Engineer: The target is an RNA polymerase sigma factor 70 region 4 type 2 domain-containing protein from Prevotellaceae.

Target sequence: MSKEETIEHLFRMHYGAMFRLAVAILHDSDEAKDAVSEVFARLFRDNTHLPKKGTSGYLLVSVRNQCLDIIRQKQMRERVNKLLTTETEPDLSHVQHQTDRYMALLAFADSKLTSQTRTVFRLRFDQRLSYKAIAEQTGISEAAVYKHLAQAIKKMKEQFNPNQK

Starting minibinder: MKFTKEQLEALIEIIQEIIDELSDDPTDEEVYDKLKELSIEDREKIFDAAPEYGDIVDYLMATGAEDLNNLFRKLMMKYEQLFFMVILS

Predicted starting complex, target first:
Amino acid sequence: MSKEETIEHLFRMHYGAMFRLAVAILHDSDEAKDAVSEVFARLFRDNTHLPKKGTSGYLLVSVRNQCLDIIRQKQMRERVNKLLTTETEPDLSHVQHQTDRYMALLAFADSKLTSQTRTVFRLRFDQRLSYKAIAEQTGISEAAVYKHLAQAIKKMKEQFNPNQK
Amino acid sequence: MKFTKEQLEALIEIIQEIIDELSDDPTDEEVYDKLKELSIEDREKIFDAAPEYGDIVDYLMATGAEDLNNLFRKLMMKYEQLFFMVILS
């Protein structure tokens, strides 16, 4: 498998999760696409060898760090334009909480969803497949895809947001 | 965003009820049948939450299952979007 084919495989398998986290952090779809693309560009340039275990976690941390760099660059430009007197680092703990929460959600999917529900969830949200493509790839109806996704979301709402029903 | 939280939650509840009533290995025709059977009250709730689709329910009941599945796909996409907006906020 060539270096290009390996990177393309990782991109396909992990892009959706990385993008979803980046949008949550940056609140801008174009910046989120750039952040994810830069992570993969660095992996390609640096010949980074990813561990067999924890590749998803490594990529999520990498995109979080890229998003933090983007935020820090924006804040540096703002300080220059406004002549700010403080040198204190901004509190970005909310970004850490967002990342930890999403990683916990994905770990919940791996440990608590049934096998087919987990497969459908990962195809939908990690690989961004359409409902029809998921149905075709898994050999189930589109209606069954909807059911698996709603079941996954319901369980996750109960685990991570118990005040909502 | 022009929708209130209550309007979006009403839409999500209707979608979840349809899905909960499907068989364990449902067919696409089952979804079509459930959409056809929506009450006037539930159609009004969909219209309030997604006015671009209100008339589409009446149209789709006249034209066939393919168009109803497209409506349901769009509703599922909104359901997913709201979930991640809340959970990752």
């Amino acid at each position: 498998m060539s270096k290009e084919e390996t990177i393309e495989h990782l991109f396909r398998m992990h892009y959706g999760a990385m993008f979803r986290l980046a949008v949550a952090i940056l609140h801008d779809s174009d910046e989120a696409k750039d952040a994810v693309s830069e992570v993969f560009a660095r992996l390609f340039r640096d010949n980074t060898h990813l561990p067999k275990k924890g590749t998803s976690g490594y990529l999520l941390v990498s995109v979080r760090n890229q998003c933090l760099d983007i935020i820090r660059q924006k804040q540096m430009r703002e300080r220059v334009n406004k002549l700010l007197t403080t040198e204190t680092e901004p509190d970005l703990s909310h970004v850490q909480h967002q990342t930890d929460r999403y990683m916990a959600l994905l770990a919940f999917a791996d440990s608590k969803l049934t096998s087919q529900t987990r497969t459908v969830f990962r195809l939908r949200f990690d690989q961004r497949l359409s409902y029809k493509a998921i149905a075709e790839q898994t050999g189930i109806s589109e209606a069954a895809v909807y059911k698996h996704l709603a079941q996954a979301i319901k369980k996750m709402k109960e685990q991570f947001n118990p005040n909502q029903k | 965003m022009k929708f209130t939280k209550e309007q979006l939650e009403a839409l999500i509840e209707i979608i979840q009820e349809i899905i909960d009533e499907l068989s364990d290995d449902p067919t696409d025709e089952e979804v079509y049948d459930k959409l056809k059977e929506l009450s006037i009250e539930d159609r009004e709730k969909i219209f309030d939450a997604a006015p671009e689709y209100g008339d589409i329910v009446d149209y789709l009941m006249a034209t066939g299952a393919e168009d109803l599945n497209n409506l349901f796909r769009k509703l599922m996409m909104k359901y997913e979007q709201l979930f991640f907006m809340v959970i990752l906020s």

Analyst: Every structure and outcome here is a prediction, with no binding measurements behind it.

Engineer: The first step gives the binder tyrosine in place of Asp28, phenylalanine in place of Glu80 and leucine in place of Phe84. What happens?

Analyst: A large predicted loss, with no reliable placement on the target. In the parent, the best design so far, Asp28 hydrogen-bonds to the backbone of target Glu142 and Ala143. On binder helix 5, Glu80 forms a salt bridge with target Arg124, and Phe84 rests against target Arg20 and Phe125. Any of the changes could be responsible.

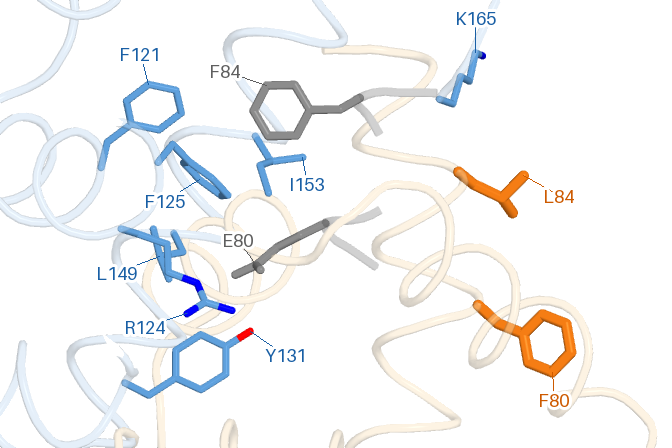
Phenylalanine in place of Glu80 and leucine in place of Phe84, overlaid on the parent's pose near target Arg124, Phe125 and Tyr131, with old side chains gray, new ones orange and target residues blue. Only one of the repeated predictions is pictured each time, with dashes for its possible hydrogen bonds; the text follows the consensus of the predictions, so the two can differ.

Engineer: And phenylalanine in place of Glu80 alone?

Analyst: That is enough for a large predicted loss and an uncertain pose. Besides pairing with target Arg124, Glu80 hydrogen-bonds to target Tyr131 and lies against that ring and Phe125. Phenylalanine could offer packing, but its side chain can make neither polar bond, which probably explains the result.

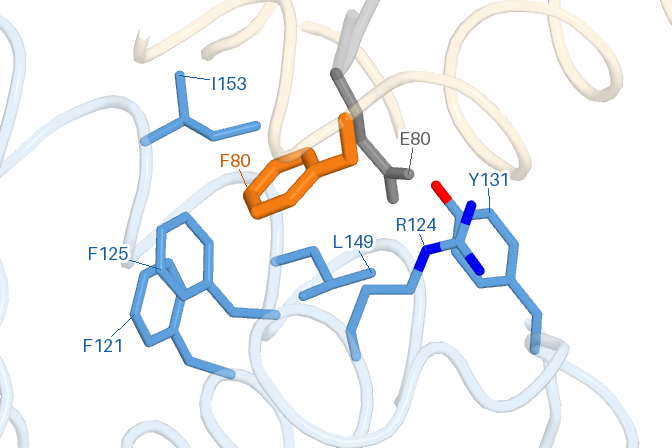
Phenylalanine in place of Glu80, near target Arg124, Phe125 and Tyr131.

Engineer: What about methionine in place of Asp20, alanine in place of Leu22 and arginine in place of Leu88?

Analyst: The predicted loss is large, and the binding mode is unclear. Asp20 only grazes target Lys154, and Leu22 bonds to target Lys147 through its backbone. Leu88 nestles against target Arg20, Ala24 and Tyr102, so arginine there could bring like charges together, though its effect isn't isolated.

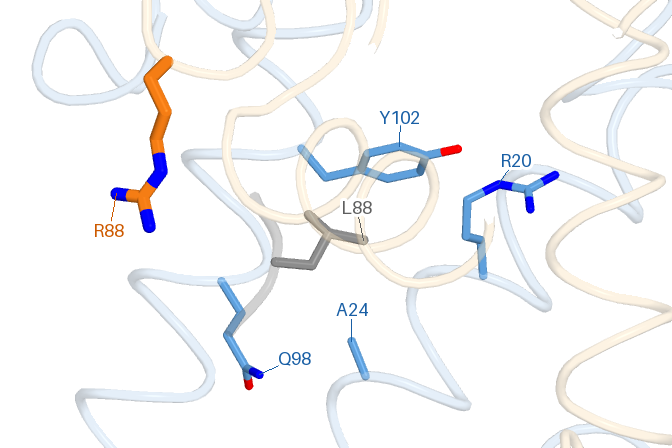
Arginine in place of Leu88, overlaid on the parent's pose near target Arg20, Ala24 and Tyr102.

Engineer: Suppose we take threonine in place of Ile19, leucine in place of Asp20 and glutamine in place of Asp28.

Analyst: Together they give a predicted loss. Leu20 finds packing against target Ala150, Gln151 and Lys154. But the smaller Thr19, on helix 1, keeps target Tyr146 and Ala150 while losing Lys147, and Gln28 drops the aspartate's hydrogen bonds. The intervening binder loop also loses its bonds from Ser23 to target Lys147 and from Pro26 to target Ser141. That loosening may outweigh the new packing.

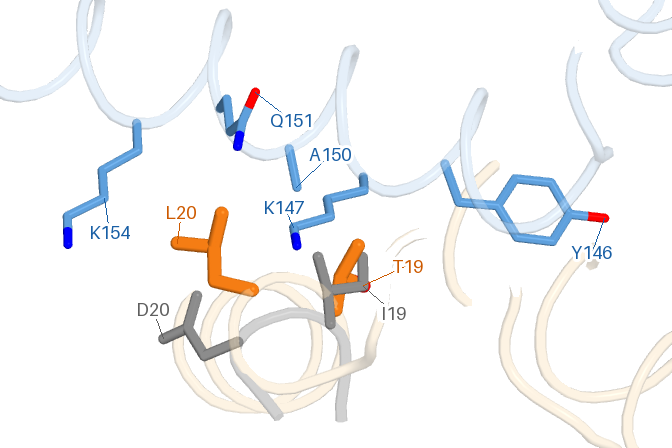
Threonine in place of Ile19 and leucine in place of Asp20, near target Tyr146, Lys147, Ala150 and Lys154.

Engineer: How do asparagine in place of Gln16, phenylalanine in place of Ile19 and proline in place of Thr63 fare?

Analyst: They bring a predicted gain and become the parent. Phe19 keeps the packing on target Tyr146, Lys147 and Ala150 and adds a backbone hydrogen bond to Lys147. Asn16 still meets target Lys154, while Pro63 sits in a loop off the interface. Elsewhere, binder Glu9 gains a salt bridge with target Lys157, and Ile12 settles against the same lysine. Helix 1 may be better seated, but no single change can take the credit.

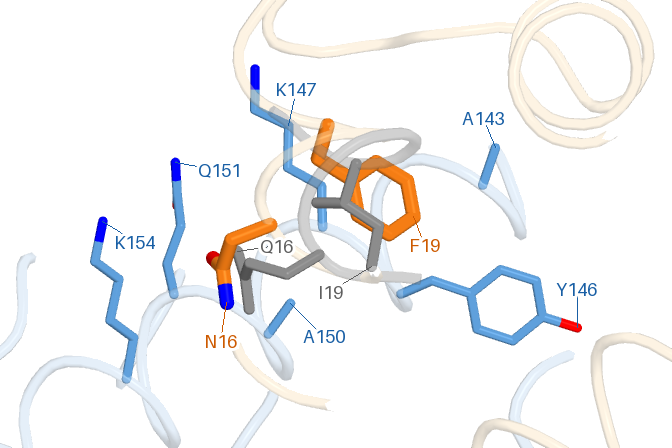
Phenylalanine in place of Ile19 and asparagine in place of Gln16, near target Tyr146, Lys147, Ala150 and Lys154.

Engineer: Next, tryptophan in place of Leu22 and leucine in place of Tyr79?

Analyst: This pair leaves the pose unresolved, a large predicted loss. Tyr79 covers target Ala150 and Ile153, which the shorter leucine may not reach. Tryptophan might instead distort the loop where Leu22's backbone meets target Lys147.

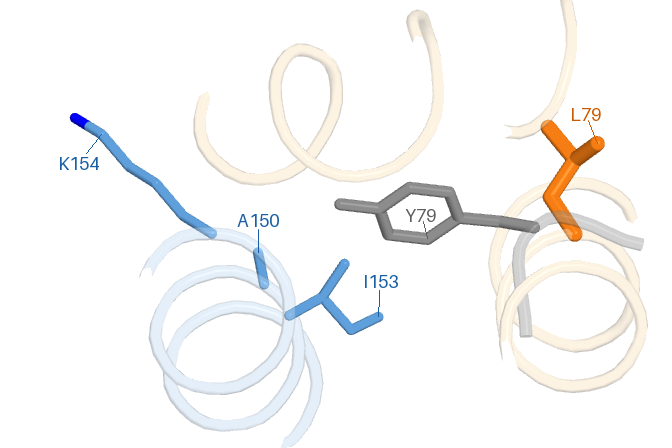
Leucine in place of Tyr79, near target Ala150, Ile153 and Lys154.

Engineer: What does leucine in place of Phe19 do?

Analyst: It causes a large predicted loss, with no dependable pose. The ring lies across target Tyr146, Lys147 and Ala150, and leucine evidently cannot stand in for it. Since the starting design docks with isoleucine here, shape probably matters as well as hydrophobicity.

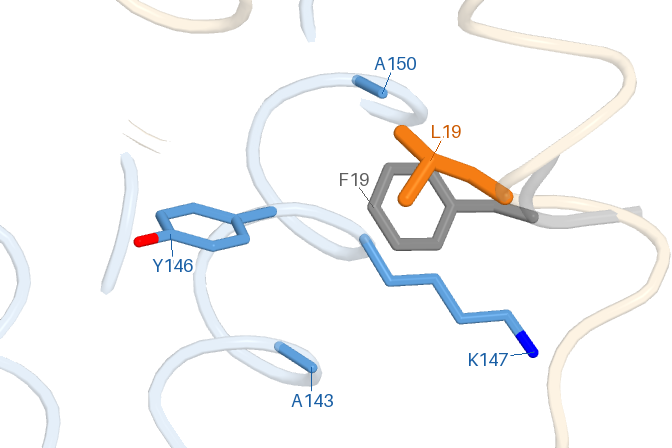
Leucine in place of Phe19, near target Tyr146, Lys147 and Ala150.

Engineer: And lysine in place of Asn69?

Analyst: A predicted gain, so Lys69 is carried forward. On helix 5, the asparagine brushes target Tyr146, whereas the lysine brushes target Glu142. Opposite charges may help, although no salt bridge appears. Binder Pro26 also gains packing on target Lys147, while Asp25 loses hydrogen bonding to target Ser141.

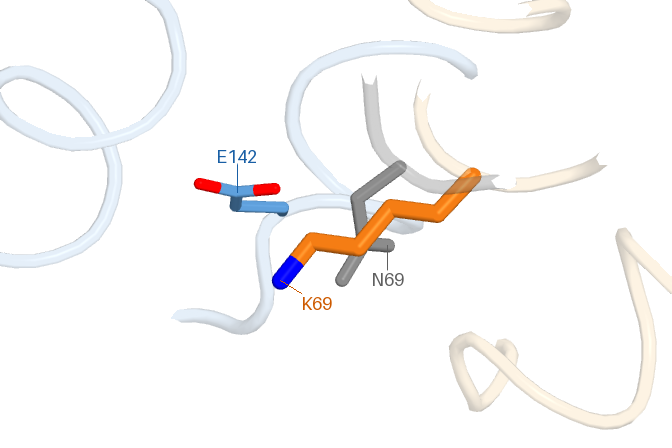
Lysine in place of Asn69, near target Glu142.

Engineer: How about methionine in place of Asn16, arginine in place of Phe83 and glycine in place of Leu88?

Analyst: The result is a large predicted loss, without a convincing pose. Asn16 touches target Lys154, and Phe83 fills a hydrophobic patch of target Leu105, Ile153 and Met156, an unlikely home for a charge. Glycine removes the side chain that meets target Ala24 and Tyr102. The individual costs can't be separated.

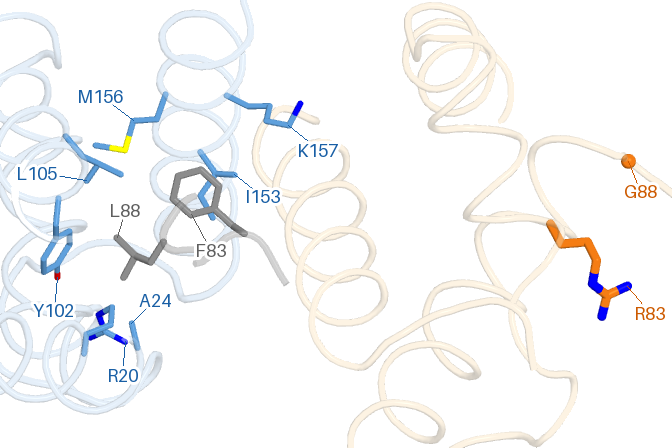
Glycine in place of Leu88 and arginine in place of Phe83, overlaid on the parent's pose near target Tyr102, Leu105, Ile153 and Met156.

Engineer: What follows from lysine in place of Gly54 and proline in place of Ala65?

Analyst: A predicted loss. Neither position, in helices 4 and 5, holds a lasting contact with the target before or after. Binder Asp25 even regains a bond to target Ser141, so the contacts don't explain it.

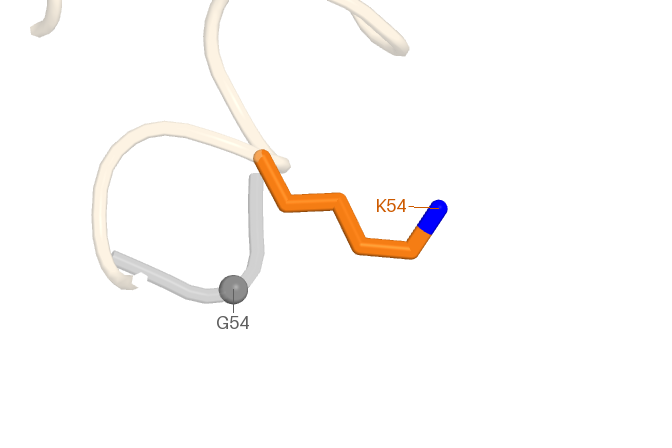
Lysine in place of Gly54, with the parent overlaid on the new pose and no target residue close enough to draw.

Engineer: Then alanine in place of Phe47 and leucine in place of Ala50?

Analyst: These yield a predicted gain and join the parent. Both lie off the interface, in helix 3 and the following loop, and binder Ile87 actually loses its packing on target Leu105. Repacking within the binder is possible, but the contacts offer no explanation.

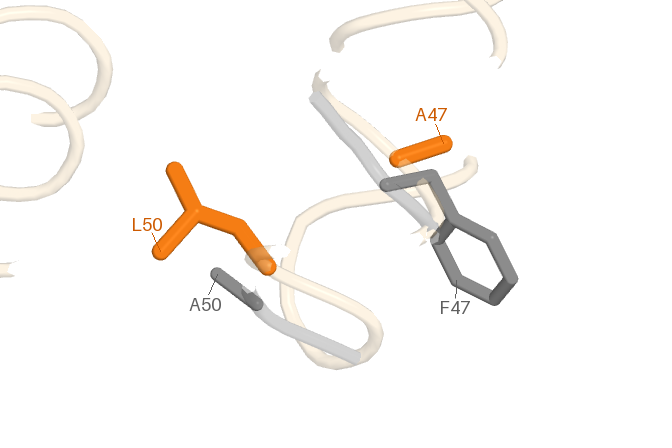
Alanine in place of Phe47 and leucine in place of Ala50, with no target residue close enough to draw.

Engineer: What of leucine in place of Ile12 and histidine in place of Phe72?

Analyst: There is a large predicted loss, and no trustworthy pose. Ile12 leans on target Lys157, and Phe72 on target Tyr146. The smaller, more polar histidine may suit that tyrosine poorly, though leucine's different branching could also matter.

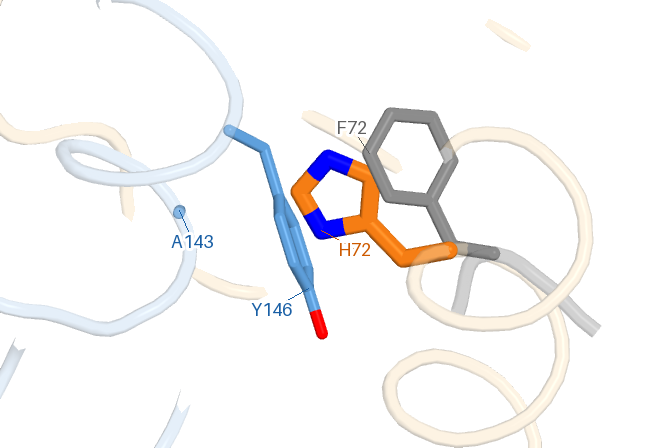
Histidine in place of Phe72, near target Ala143 and Tyr146.

Engineer: And isoleucine in place of Glu9?

Analyst: On its own, it gives a predicted loss. The salt bridge with target Lys157 disappears, leaving only a glancing contact with target Gln164, and binder Leu8 slips off Lys157 too. The acid seems to secure this end of helix 1.

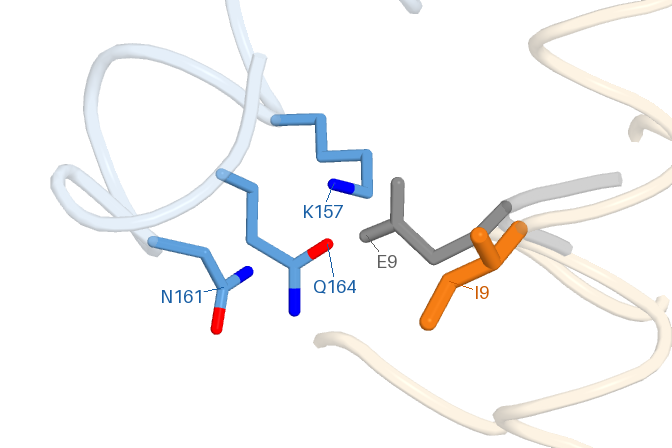
Isoleucine in place of Glu9, near target Lys157, Asn161 and Gln164.

Engineer: Consider glutamate in place of Asn16, leucine in place of Arg73 and valine in place of Glu80.

Analyst: That makes for a large predicted loss, with the placement in doubt. Glu16 might complement target Lys154, but Leu73 cannot keep the arginine's salt bridge with target Glu142, nor Val80 the bridge with target Arg124. This fits the earlier result at position 80 without isolating it.

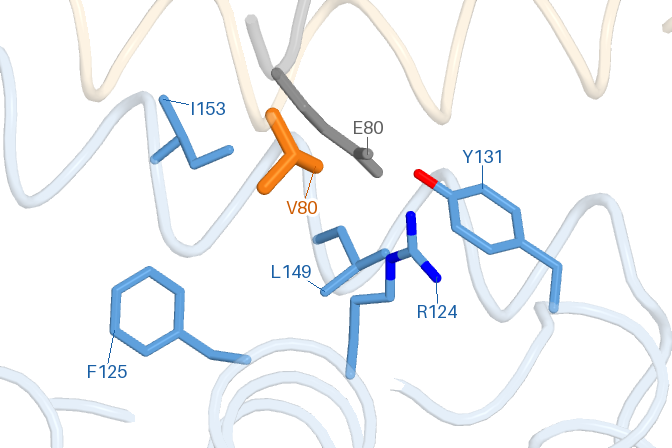
Valine in place of Glu80, near target Arg124, Phe125 and Tyr131.

Engineer: What happens with histidine in place of Glu9, alanine in place of Ile15 and glycine in place of Glu80?

Analyst: Again the predicted loss is large, and no clear pose emerges. Ile15 only skims target Ala150, but the other changes remove the acids paired with target Lys157 and Arg124. Glycine may also weaken helix 5.

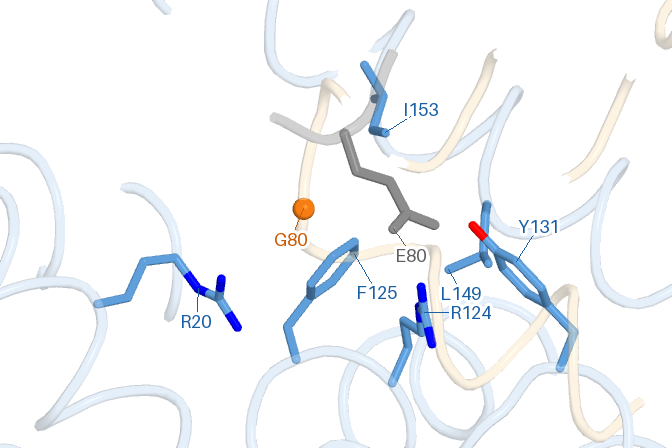
Glycine in place of Glu80, overlaid on the parent's pose near target Arg124, Phe125 and Tyr131.

Engineer: How does arginine in place of Phe84 do?

Analyst: This single change produces a large predicted loss. The ring sits against target Arg20, Tyr102 and Phe125. Arginine keeps the Phe125 contact but puts positive charge close to target Arg20 and Arg128, and binder Leu88 loses its hold on Arg20. Repulsion and lost packing are the likely causes.

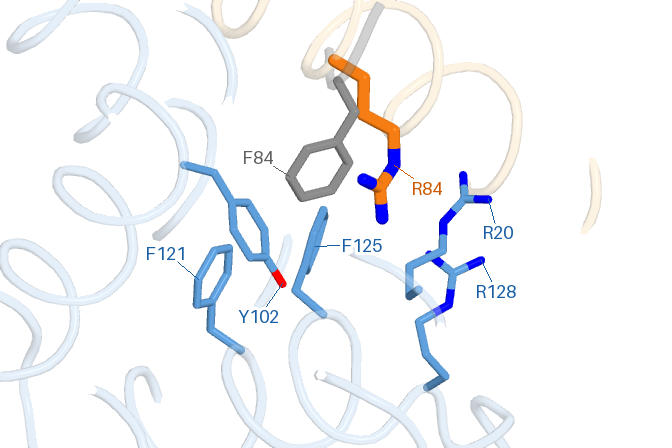
Arginine in place of Phe84, near target Arg20, Tyr102, Phe125 and Arg128.

Engineer: And proline in place of Ala65 by itself?

Analyst: The prediction is essentially unchanged, so the parent stays. Neither residue engages the target. This points to lysine in place of Gly54, or the combination, as the source of the earlier loss, though the parent has changed since.

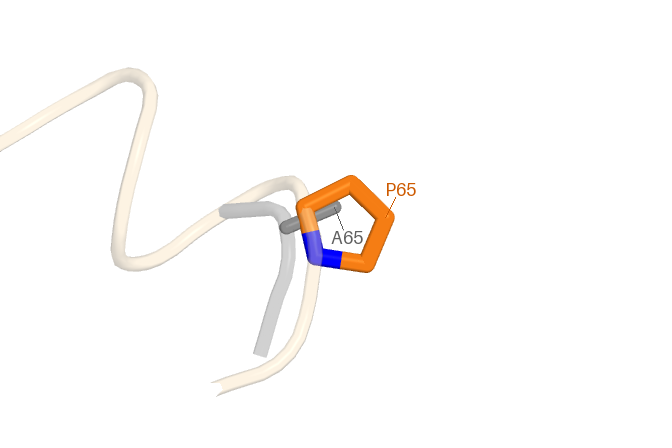
Proline in place of Ala65, with no target residue close enough to draw.

Engineer: Which design is best overall?

Analyst: The one carrying Asn16, Phe19, Ala47, Leu50, Pro63 and Lys69. It shows a large predicted gain over the start, with a confidently modelled interface.

Its sequence: MKFTKEQLEALIEIINEIFDELSDDPTDEEVYDKLKELSIEDREKIADALPEYGDIVDYLMAPGAEDLKNLFRKLMMKYEQLFFMVILS

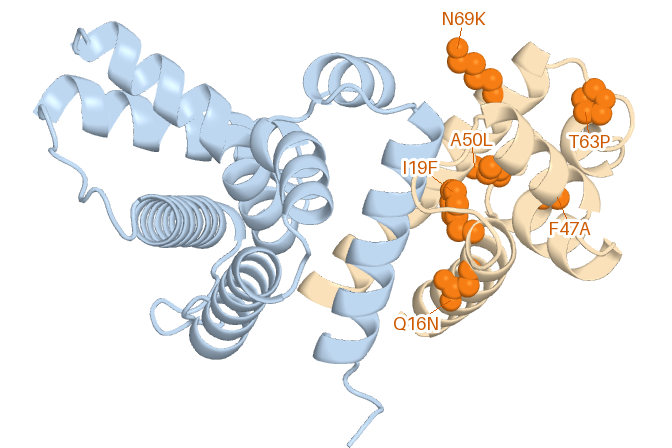
The whole final complex, with the target pale blue, the binder pale orange and side chains that differ from the start as orange spheres.

Engineer: So what does this target want from a binder?

Analyst: The predictions favor acids facing its basic residues: binder Glu80 at target Arg124 and Tyr131, and Glu9 at target Lys157. They favor aromatic rings at binder position 19, over target Tyr146, Lys147 and Ala150, and at 84, against target Arg20, Tyr102 and Phe125. Positive charge seems welcome near target Glu142, from binder Lys69 and Arg73.

Binder Phe72, Tyr79, Phe83 and Leu88 supply hydrophobic packing, and the stretch from Leu22 to Asp28 holds target Ser141, Ala143 and Lys147, though the evidence for keeping these comes from combined changes. The predictions argue against removing the acids at 9 and 80, using leucine at 19, or placing positive charge beside target Arg20 and Arg128.